# Reading a Nanobody Interface on a Small Spore Protein

The target is small, acid-soluble spore protein I from Bacillales, and the sequence shown may be only one domain of it. The binder is a nanobody of 121 residues. At the outset it covers a mostly helical surface of the target. One part is the N-terminal stretch around Met1, Asn2 and Leu6. Next comes a helical face with Ala11, Ile12, His14, Asn15 and Met16. The rest is a groove lined by Thr27, Asp30, Ala31, Gly42 and Leu46, with the charged pair Glu36 and Lys38 at its edge.

The binder's CDR2 meets target His14 and Asn15 through polar contacts, Asp54 and Thr56 both hydrogen-bonding to His14. Its CDR3 places Val104, Val105 and Leu106 against the less polar groove. CDR1 adds Ile31 on Met16 and Leu33 on Leu6.

Structures and outcomes alike are computed: a structure prediction model scored each interface, and nothing here was measured. Every edit is in the binder, each trial starts from the working design, and numbering runs sequentially along each chain rather than by an antibody scheme.

Target sequence: MNISDLDLRAAIMHNMHGSSKEDVRHTIVDAISSREEKTLPGLGVLFELVWQQANEQEKEKMIEAIYQQVQ

Starting binder sequence: DVQLQESGGGSVQAGGSLTLSCTASGLPVGILLMGWYRQAPGKERELIATIANDRTTNYKDSVQGRFIITRDNTGDNTKSTVTLQMNRLKPEDTAVYYCNTLHVVLGRETWGQGTRVTVSS

Modelled complex:
Amino acid sequence: MNISDLDLRAAIMHNMHGSSKEDVRHTIVDAISSREEKTLPGLGVLFELVWQQANEQEKEKMIEAIYQQVQ
Amino acid sequence: DVQLQESGGGSVQAGGSLTLSCTASGLPVGILLMGWYRQAPGKERELIATIANDRTTNYKDSVQGRFIITRDNTGDNTKSTVTLQMNRLKPEDTAVYYCNTLHVVLGRETWGQGTRVTVSS
């Protein structure tokens, strides 16, 4: 068992269970402002959580926003 | 920054028990996956046990059933102490044991200085 064998989705869920909104905010801001590649998988899991709870209208807004940024 | 304070360790005869302790502080500790690695002489460092904030554990097969990891957080989430109870120790458990924390979103690790455990025949 080593770090490459970690289930990141499970690790995030088990560690962030019960986190305050302020902790979530601080985590996101720190990850983005760090500009470090190693934060990208964790941010990806957080995005996945939002996507899975979004309805079709919310998903379309997310798609449009991303599309506009990658033109 | 995360600060780690390790304690425990020492020498014991085979069949004996030891307890290792590690306290993490310096940021909200709930986001930290915590655990231990060990490194025997001439071997690679290996992950042996982890514990998440909700107390979910994982163990390497070679220690499962013999080692028990537990976690206690202060009520304000500023400190977390993990404890590794090592039972039925074998000479093969002789190693330096390193406390490790992983910020599960940032991917940032912090390592303890290491605690020597010697198990004699």

## Trial 1: Asn53Tyr

The edit was Asn53Tyr, in CDR2. The model said it left the interface with the target essentially intact, so the working design stayed as it was. Asn53 had packed on target Asn15 and hydrogen-bonded to it through its backbone. Tyr53 did both as well. A likely reason for the tie is that a backbone bond does not depend directly on which side chain is present.

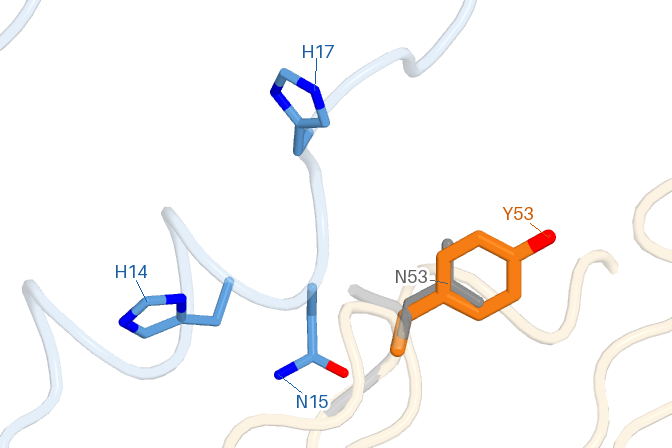
Close-up of Asn53Tyr, with the old side chain gray, the new one orange, and the target's His14, Asn15 and His17 blue. In every panel, a dashed line is a polar contact in that particular model; a bond that most other predictions lack is treated as absent in the text.

## Trial 2: Asn53Tyr, Thr56Pro, Leu102Glu, Leu106Phe

Four edits went in together: Asn53Tyr and Thr56Pro in CDR2, Leu102Glu and Leu106Phe in CDR3. Predicted outcome of the set: it strongly destabilized the complex with the target, and the working design was kept. The model found no placement it trusted, so the new contacts cannot be read. At risk were Thr56's hydrogen bond to target His14, Leu106's packing on target Asp30 and Ala31, and Leu102's marginal contact with target Leu6. Glu102 may have contributed by bringing a charge near that nonpolar leucine, but the set cannot be split. Asn53Tyr had been tolerated alone.

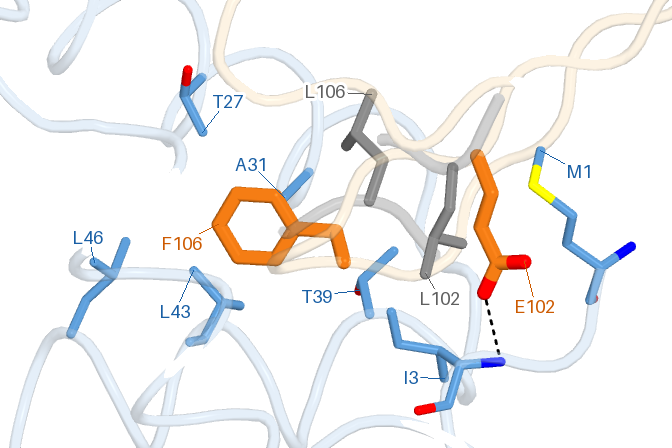
Close-up of Leu106Phe and Leu102Glu, with the target's Met1, Ile3, Thr27, Ala31, Thr39, Leu43 and Leu46.

## Trial 3: Leu32Val, Leu33Tyr, Asp54Glu, Leu106Ile

This trial combined Leu32Val and Leu33Tyr in CDR1 with Asp54Glu in CDR2 and Leu106Ile in CDR3. Here's what the set was predicted to do to this binder: it lowered affinity by a large margin. The working design did not change. Before the edits, Leu33 packed on target Leu6 and Asp54 held target His14 by side-chain and backbone hydrogen bonds. Afterward the interface was too uncertain to interpret. Most of these swaps kept the general character of the side chain, and the contacts do not show which one mattered.

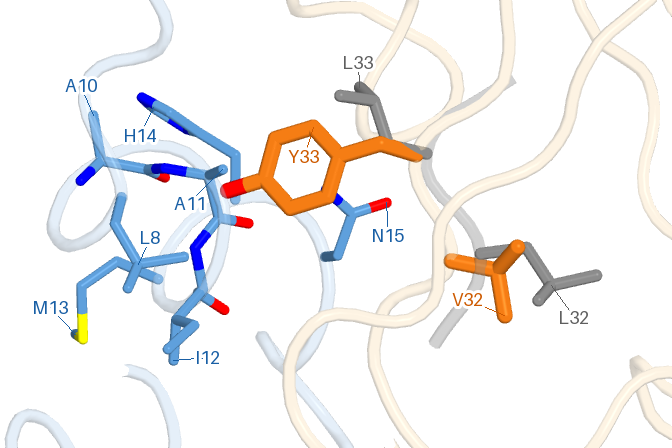
Close-up of Leu33Tyr and Leu32Val, the variant laid onto the earlier design's pose, with the target's Leu8, Ala10, Ala11, Ile12, Met13, His14 and Asn15.

## Trial 4: Leu33Ile, Asp54Thr, His103Glu, Arg108Ser

The edits were Leu33Ile in CDR1, Asp54Thr in CDR2, and His103Glu and Arg108Ser in CDR3. The model said the group greatly weakened the interface with the target, so nothing was carried forward. Arg108 had formed a salt bridge with target Glu36 while sitting close to the like-charged Lys38, and His103 had only grazed target Thr27. No reliable new pose replaced these contacts. One plausible factor is Asp54Thr, which removed a negative charge facing target His14, though three other edits came with it.

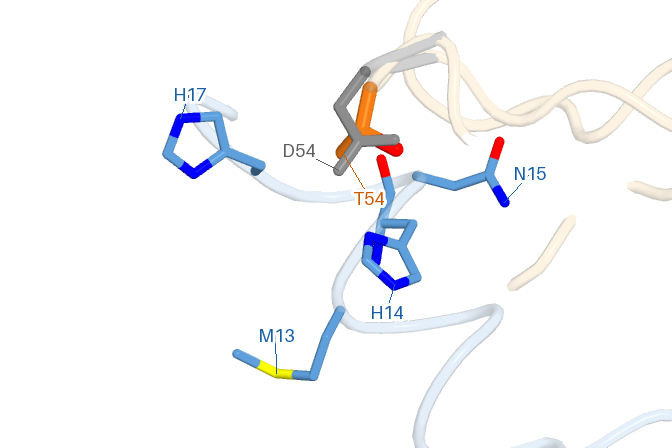
Close-up of Asp54Thr, the variant laid onto the earlier design's pose, with the target's Met13, His14, Asn15 and His17.

## Trial 5: Asn53Leu, Asp54Leu, Thr56Val, Leu106Tyr

Three neighboring CDR2 edits, Asn53Leu, Asp54Leu and Thr56Val, were joined by Leu106Tyr in CDR3. Predicted outcome of the set: a large destabilization of the complex with the target. The working design remained in place. Asp54 and Thr56 had both hydrogen-bonded to target His14, and leucine and valine side chains cannot do that. This probably hurt, but with Leu106Tyr in the same set and no dependable pose, the loss cannot be assigned to CDR2 alone.

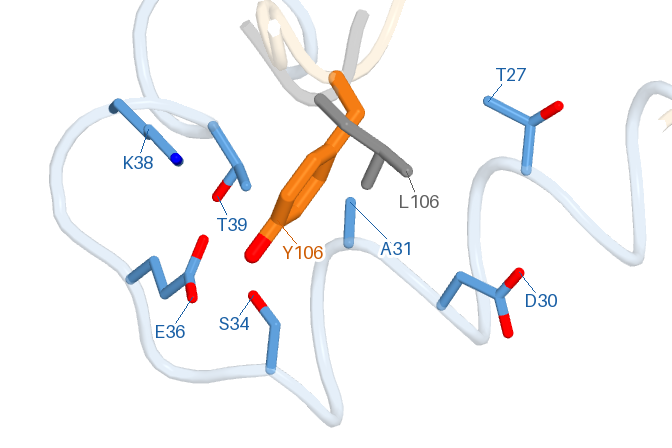
Close-up of Leu106Tyr, the variant laid onto the earlier design's pose, with the target's Thr27, Asp30, Ala31, Ser34, Glu36, Lys38 and Thr39.

## Trial 6: Tyr59Phe

The single edit was Tyr59Phe, at the far end of CDR2. Here's what it was predicted to do to this binder: it kept affinity about the same, and the working design stood. Tyr59 had made only a fleeting contact with target Met1, and Phe59 made no lasting one. Elsewhere, the binder's Leu33 came to pack on Met1. With so little contact to lose, the removed hydroxyl probably counted for little.

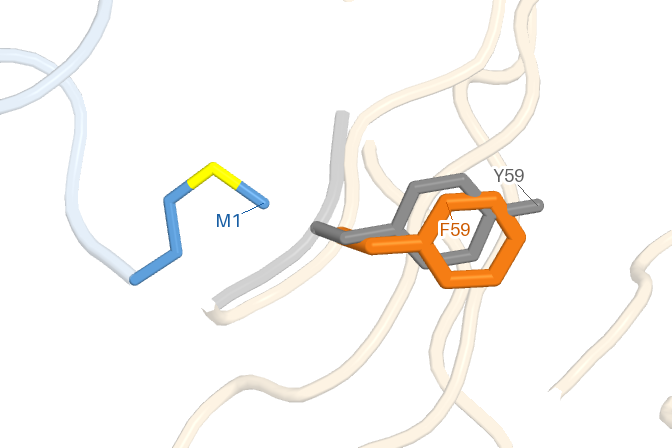
Close-up of Tyr59Phe, with the target's Met1.

## Trial 7: Asn53Asp

Position 53 was edited again, this time alone as Asn53Asp. The model said the interface with the target stayed about as strong, and the edit was not carried forward. Asp53 kept both the packing on target Asn15 and the backbone hydrogen bond to it, just as Tyr53 had. The binder's Leu106 also gained packing on target Thr39, without a visible predicted benefit. The retained backbone bond again offers a reasonable explanation for the tie.

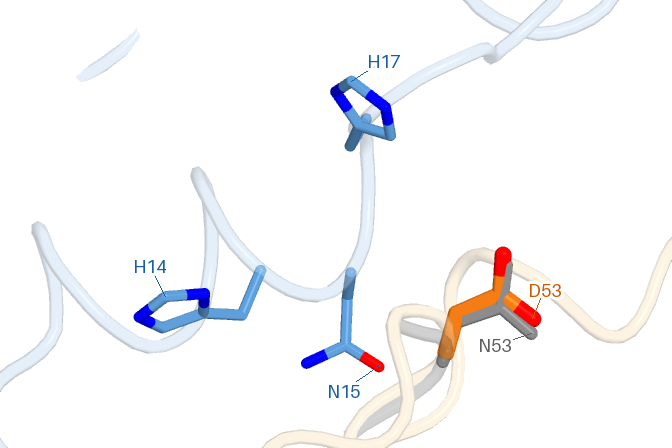
Close-up of Asn53Asp, with the target's His14, Asn15 and His17.

## Trial 8: Leu33Arg, Gly107Gln, Arg108Tyr, Glu109Asn

One CDR1 edit, Leu33Arg, was combined with three in CDR3: Gly107Gln, Arg108Tyr and Glu109Asn. Predicted outcome of the set: it destabilized the complex with the target severely, leaving the working design in force. Leu33 had rested on target Leu6, Arg108 had paired with target Glu36, and Gly107 had only brushed target Lys38. Glu109 had no steady contact to lose. Placing a charged arginine against nonpolar Leu6 is a likely difficulty, but the trial does not isolate it, and the new pose was not trustworthy.

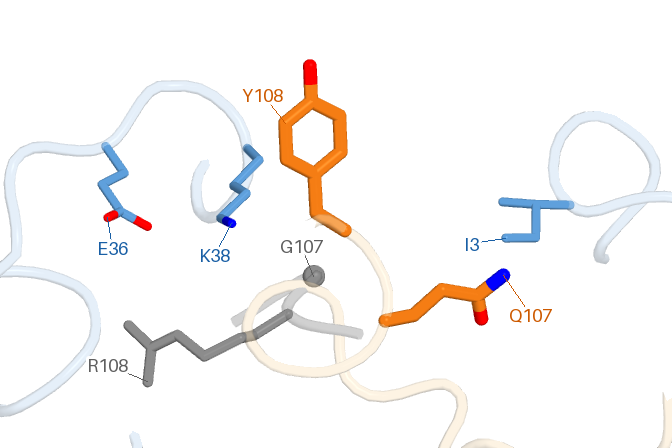
Close-up of Arg108Tyr and Gly107Gln, the variant laid onto the earlier design's pose, with the target's Ile3, Glu36 and Lys38.

## Trial 9: Pro28Thr, Leu32Asn

Two CDR1 edits were made together, Pro28Thr and Leu32Asn. Here's what the pair was predicted to do to this binder: it raised affinity, and both edits entered the working design. The contacts do not explain why. Pro28 had lightly touched target Asp23, while Thr28 had no steady contact. Residue 32 made the same marginal contact with target Asn15 before and after. The gain belongs to the pair, since neither edit was tried alone.

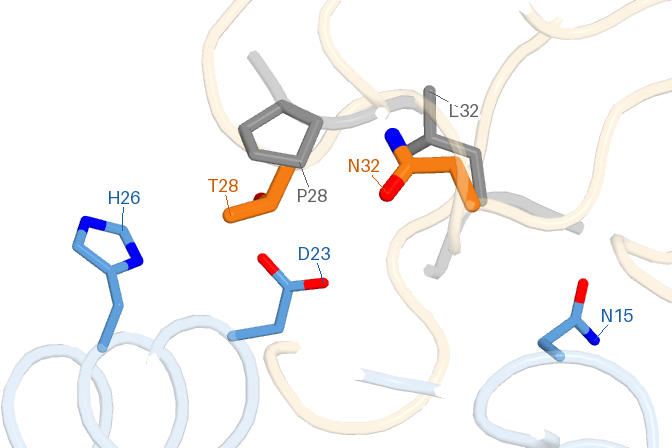
Close-up of Leu32Asn and Pro28Thr, with the target's Asn15, Asp23 and His26.

## Trial 10: Asp54Asn, His103Glu, Leu106Phe, Arg108Gln

The edits were Asp54Asn in CDR2 and His103Glu, Leu106Phe and Arg108Gln in CDR3. The model said they weakened the interface with the target drastically, so the working design from Trial 9 was kept. Asp54 had bonded to target His14, Leu106 had packed on target Asp30 and Ala31, and Arg108 had paired with target Glu36. None of the replacements could be placed with confidence. Asn54 is polar like aspartate but lacks its charge, which may have mattered; the other three edits leave that open.

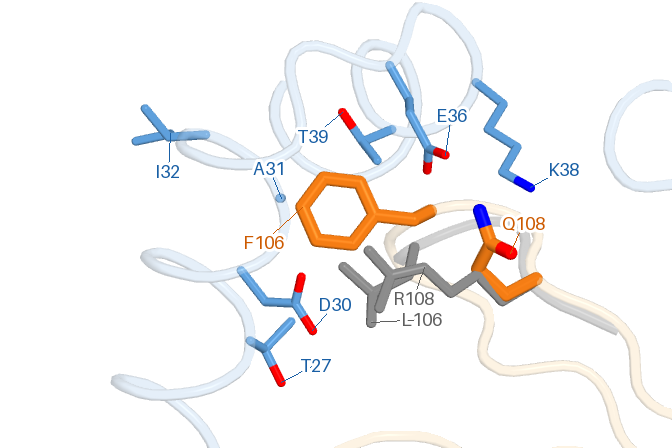
Close-up of Leu106Phe and Arg108Gln, the variant laid onto the earlier design's pose, with the target's Thr27, Asp30, Ala31, Ile32, Glu36, Lys38 and Thr39.

## Trial 11: Gly107Arg

A lone edit, Gly107Arg, was made in CDR3. Its predicted outcome: it stabilized the complex with the target, and Arg107 joined the working design. Gly107 had scarcely met target Ile3 and Lys38. Arg107 packed on Lys38 and hydrogen-bonded to it through its backbone. The binder's Leu33, Leu47 and Thr50 also came to pack on target Ile3, while Arg108 lost its salt bridge with Glu36. The gain probably reflects the added side chain, which gives contact surface that glycine lacks, even though arginine and lysine carry like charges.

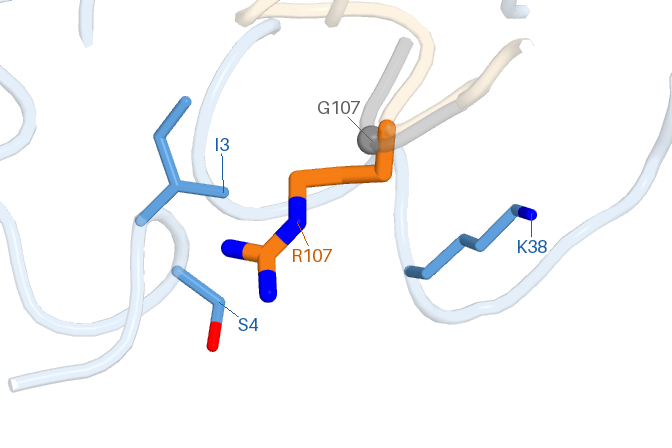
Close-up of Gly107Arg, with the target's Ile3, Ser4 and Lys38.

## Trial 12: Asp54Ala

Asp54Ala was made alone in CDR2. Here's what it was predicted to do to this binder: it lowered affinity by a wide margin, and Asp54 was retained. Asp54 had hydrogen-bonded to target His14 through both side chain and backbone, and had packed on His14 and His17. Ala54 kept only the packing on His17. Thr56 lost its hydrogen bond to His14 too. Alanine's side chain has neither charge nor hydrogen-bonding ability, which likely explains much of the drop. This time no other edit clouds the result.

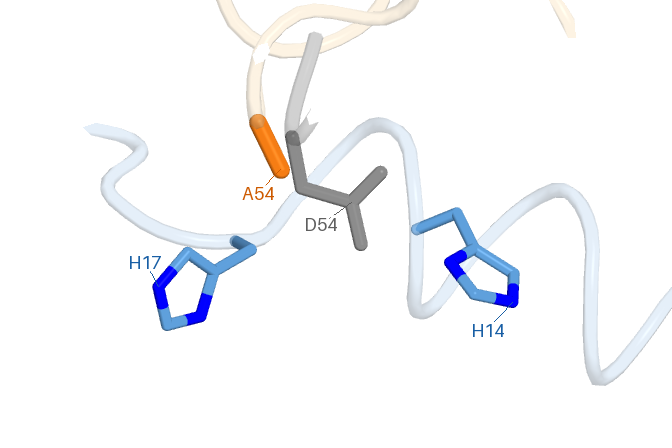
Close-up of Asp54Ala, with the target's His14 and His17.

## Trial 13: Leu27Gly, Leu106Glu

Leu27Gly in CDR1 was paired with Leu106Glu in CDR3. The model said the pair weakened the interface with the target, and neither edit was kept. Leu27 had packed on target His26, and Gly27 had no steady contact. Glu106 still packed on target Ala31 but sat near the like-charged Asp30, a probable source of repulsion. The salt bridge between the binder's Arg108 and Asp30 also disappeared. How much each edit contributed is unknown.

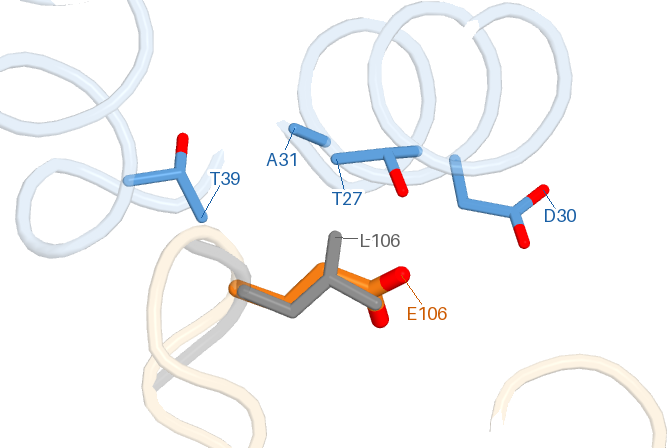
Close-up of Leu106Glu, with the target's Thr27, Asp30, Ala31 and Thr39.

## Trial 14: Arg107Asp, Arg108Asn

Two adjacent CDR3 edits were made, Arg107Asp and Arg108Asn. Predicted outcome of the pair: it left the complex with the target about as stable, and the working design kept both arginines. Asp107 retained the packing on target Lys38 and the backbone hydrogen bond to it, and added packing on Ile3. Asn108 exchanged a salt bridge with target Asp30 for a hydrogen bond to Lys38. Leu33, Leu47 and Thr50 lost their packing on Ile3. Opposite charges on Asp107 and Lys38 may have helped offset the losses.

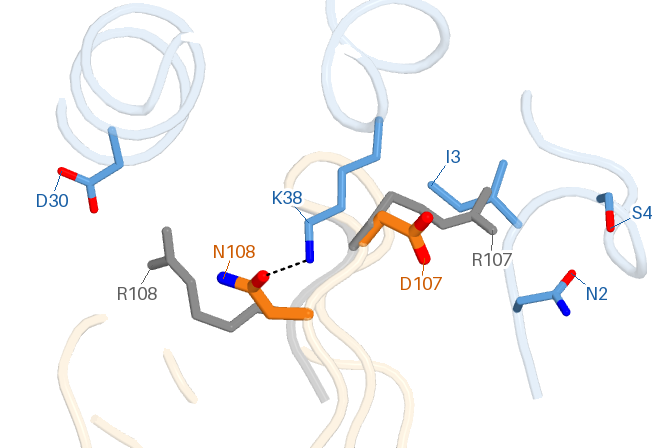
Close-up of Arg107Asp and Arg108Asn, with the target's Asn2, Ile3, Ser4, Asp30 and Lys38.

## Trial 15: Ile31Val

The edit was Ile31Val, in CDR1. Here's what it was predicted to do to this binder: it lowered affinity, so Ile31 stayed. Ile31 had packed on target Met16 and Asp23, whereas Val31 reached only Met16. The binder's Leu27 also came away from target His26. Valine is one carbon shorter than isoleucine, and that lost reach plausibly accounts for the weaker prediction.

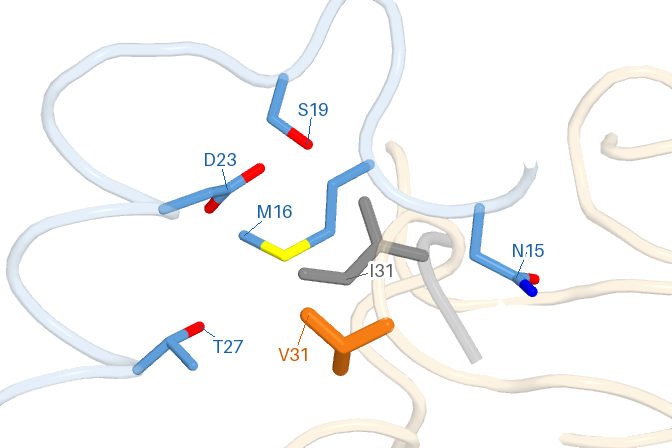
Close-up of Ile31Val, with the target's Asn15, Met16, Ser19, Asp23 and Thr27.

## Trial 16: Val29Thr

Val29Thr was another single CDR1 edit. The model said it left the strength of the interface with the target about the same, and it was not adopted. Val29 had no steady contact, and Thr29 only skimmed target Asp23. Other contacts shifted: Ile31 gained packing on target Thr27, while Leu27 lost target His26 and Arg108 lost its salt bridge with target Asp30. The contacts do not show clearly why these changes evened out.

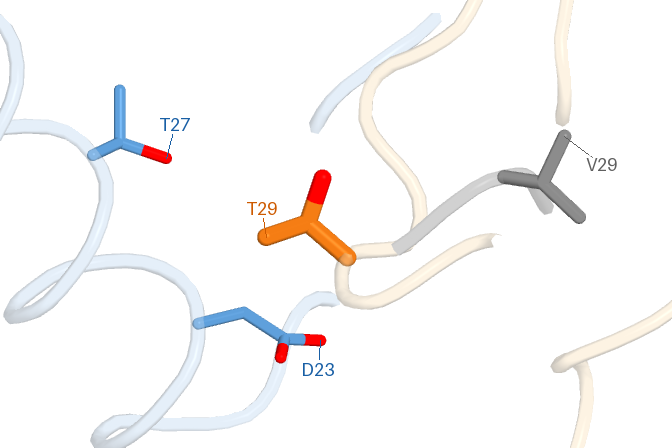
Close-up of Val29Thr, the old binder laid onto the new pose, with the target's Asp23 and Thr27.

## Trial 17: Thr28Ser, Gly30Arg, His103Asn, Leu106Thr

Two CDR1 edits, Thr28Ser and Gly30Arg, were combined with two in CDR3, His103Asn and Leu106Thr. Predicted outcome of the set: it stabilized the complex with the target, and all four edits entered the working design. Ser28 hydrogen-bonded to target Asp23, and Arg30 lightly touched the same residue. Thr106 packed on target Thr27 as well as Asp30 and Ala31. Against that, Asn103 lost His103's hydrogen bond to Thr27, and Arg107 lost its backbone bond to Lys38. The new polar and oppositely charged groups near Asp23 may have helped, but no single edit can claim the gain.

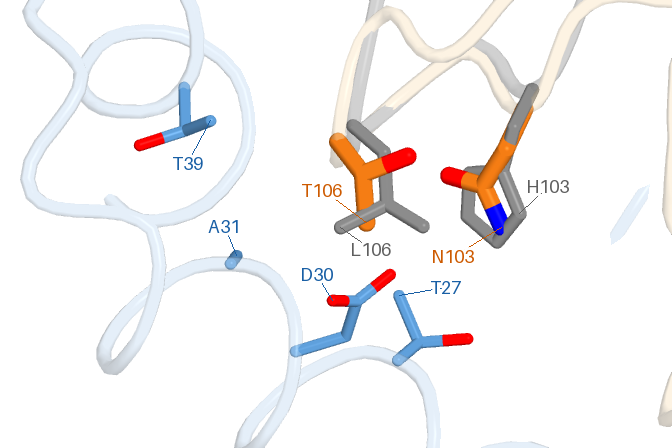
Close-up of Leu106Thr and His103Asn, with the target's Thr27, Asp30, Ala31 and Thr39.

## The final design

The best design overall was the one from Trial 17, predicted to be far better than the start. It differs by Pro28Ser, Gly30Arg, Leu32Asn, His103Asn, Leu106Thr and Gly107Arg.

Final binder sequence: DVQLQESGGGSVQAGGSLTLSCTASGLSVRINLMGWYRQAPGKERELIATIANDRTTNYKDSVQGRFIITRDNTGDNTKSTVTLQMNRLKPEDTAVYYCNTLNVVTRRETWGQGTRVTVSS

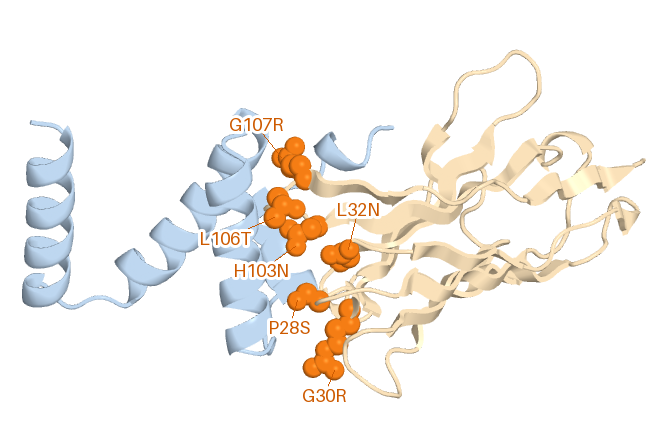
The whole final complex, target pale blue and binder pale orange, with side chains that differ from the start as orange spheres.

## What this target wants from a binder

The predictions favored, most clearly, an aspartate at binder position 54 facing target His14. Alanine alone caused a large predicted loss there, and the sets containing glutamate, threonine, leucine or asparagine also fared far worse. Thr56 supports the same contact, though its replacements were tested only in groups. Position 53 is more forgiving: tyrosine and aspartate each held level alone.

In CDR1, the predictions favored isoleucine over the shorter valine at position 31, against target Met16 and Asp23. Leucine at 33 is the cautious choice, since tyrosine, isoleucine and arginine appeared only in sets that did far worse. Small polar residues at 28 and arginine at 30 suit the surroundings of target Asp23, but their benefit was never isolated.

In CDR3, Val104 and Val105 sit on a largely nonpolar patch including target Ala11, Ile12 and Leu46. They were never edited, so keeping them nonpolar is an inference from contacts. Threonine at 106 came with a predicted gain as part of a set, while sets with phenylalanine, tyrosine, isoleucine or glutamate there did worse. Glutamate also risks repulsion from target Asp30. At 107, a side chain that packs on target Lys38 is favored over glycine: arginine improved the prediction alone, and aspartate held level alongside Arg108Asn. Arg108 can pair with Asp30, yet that same trial suggests it is not indispensable.

The predictions therefore advise against stripping the polar groups that face His14, shortening Ile31, or placing negative charge beside Asp30.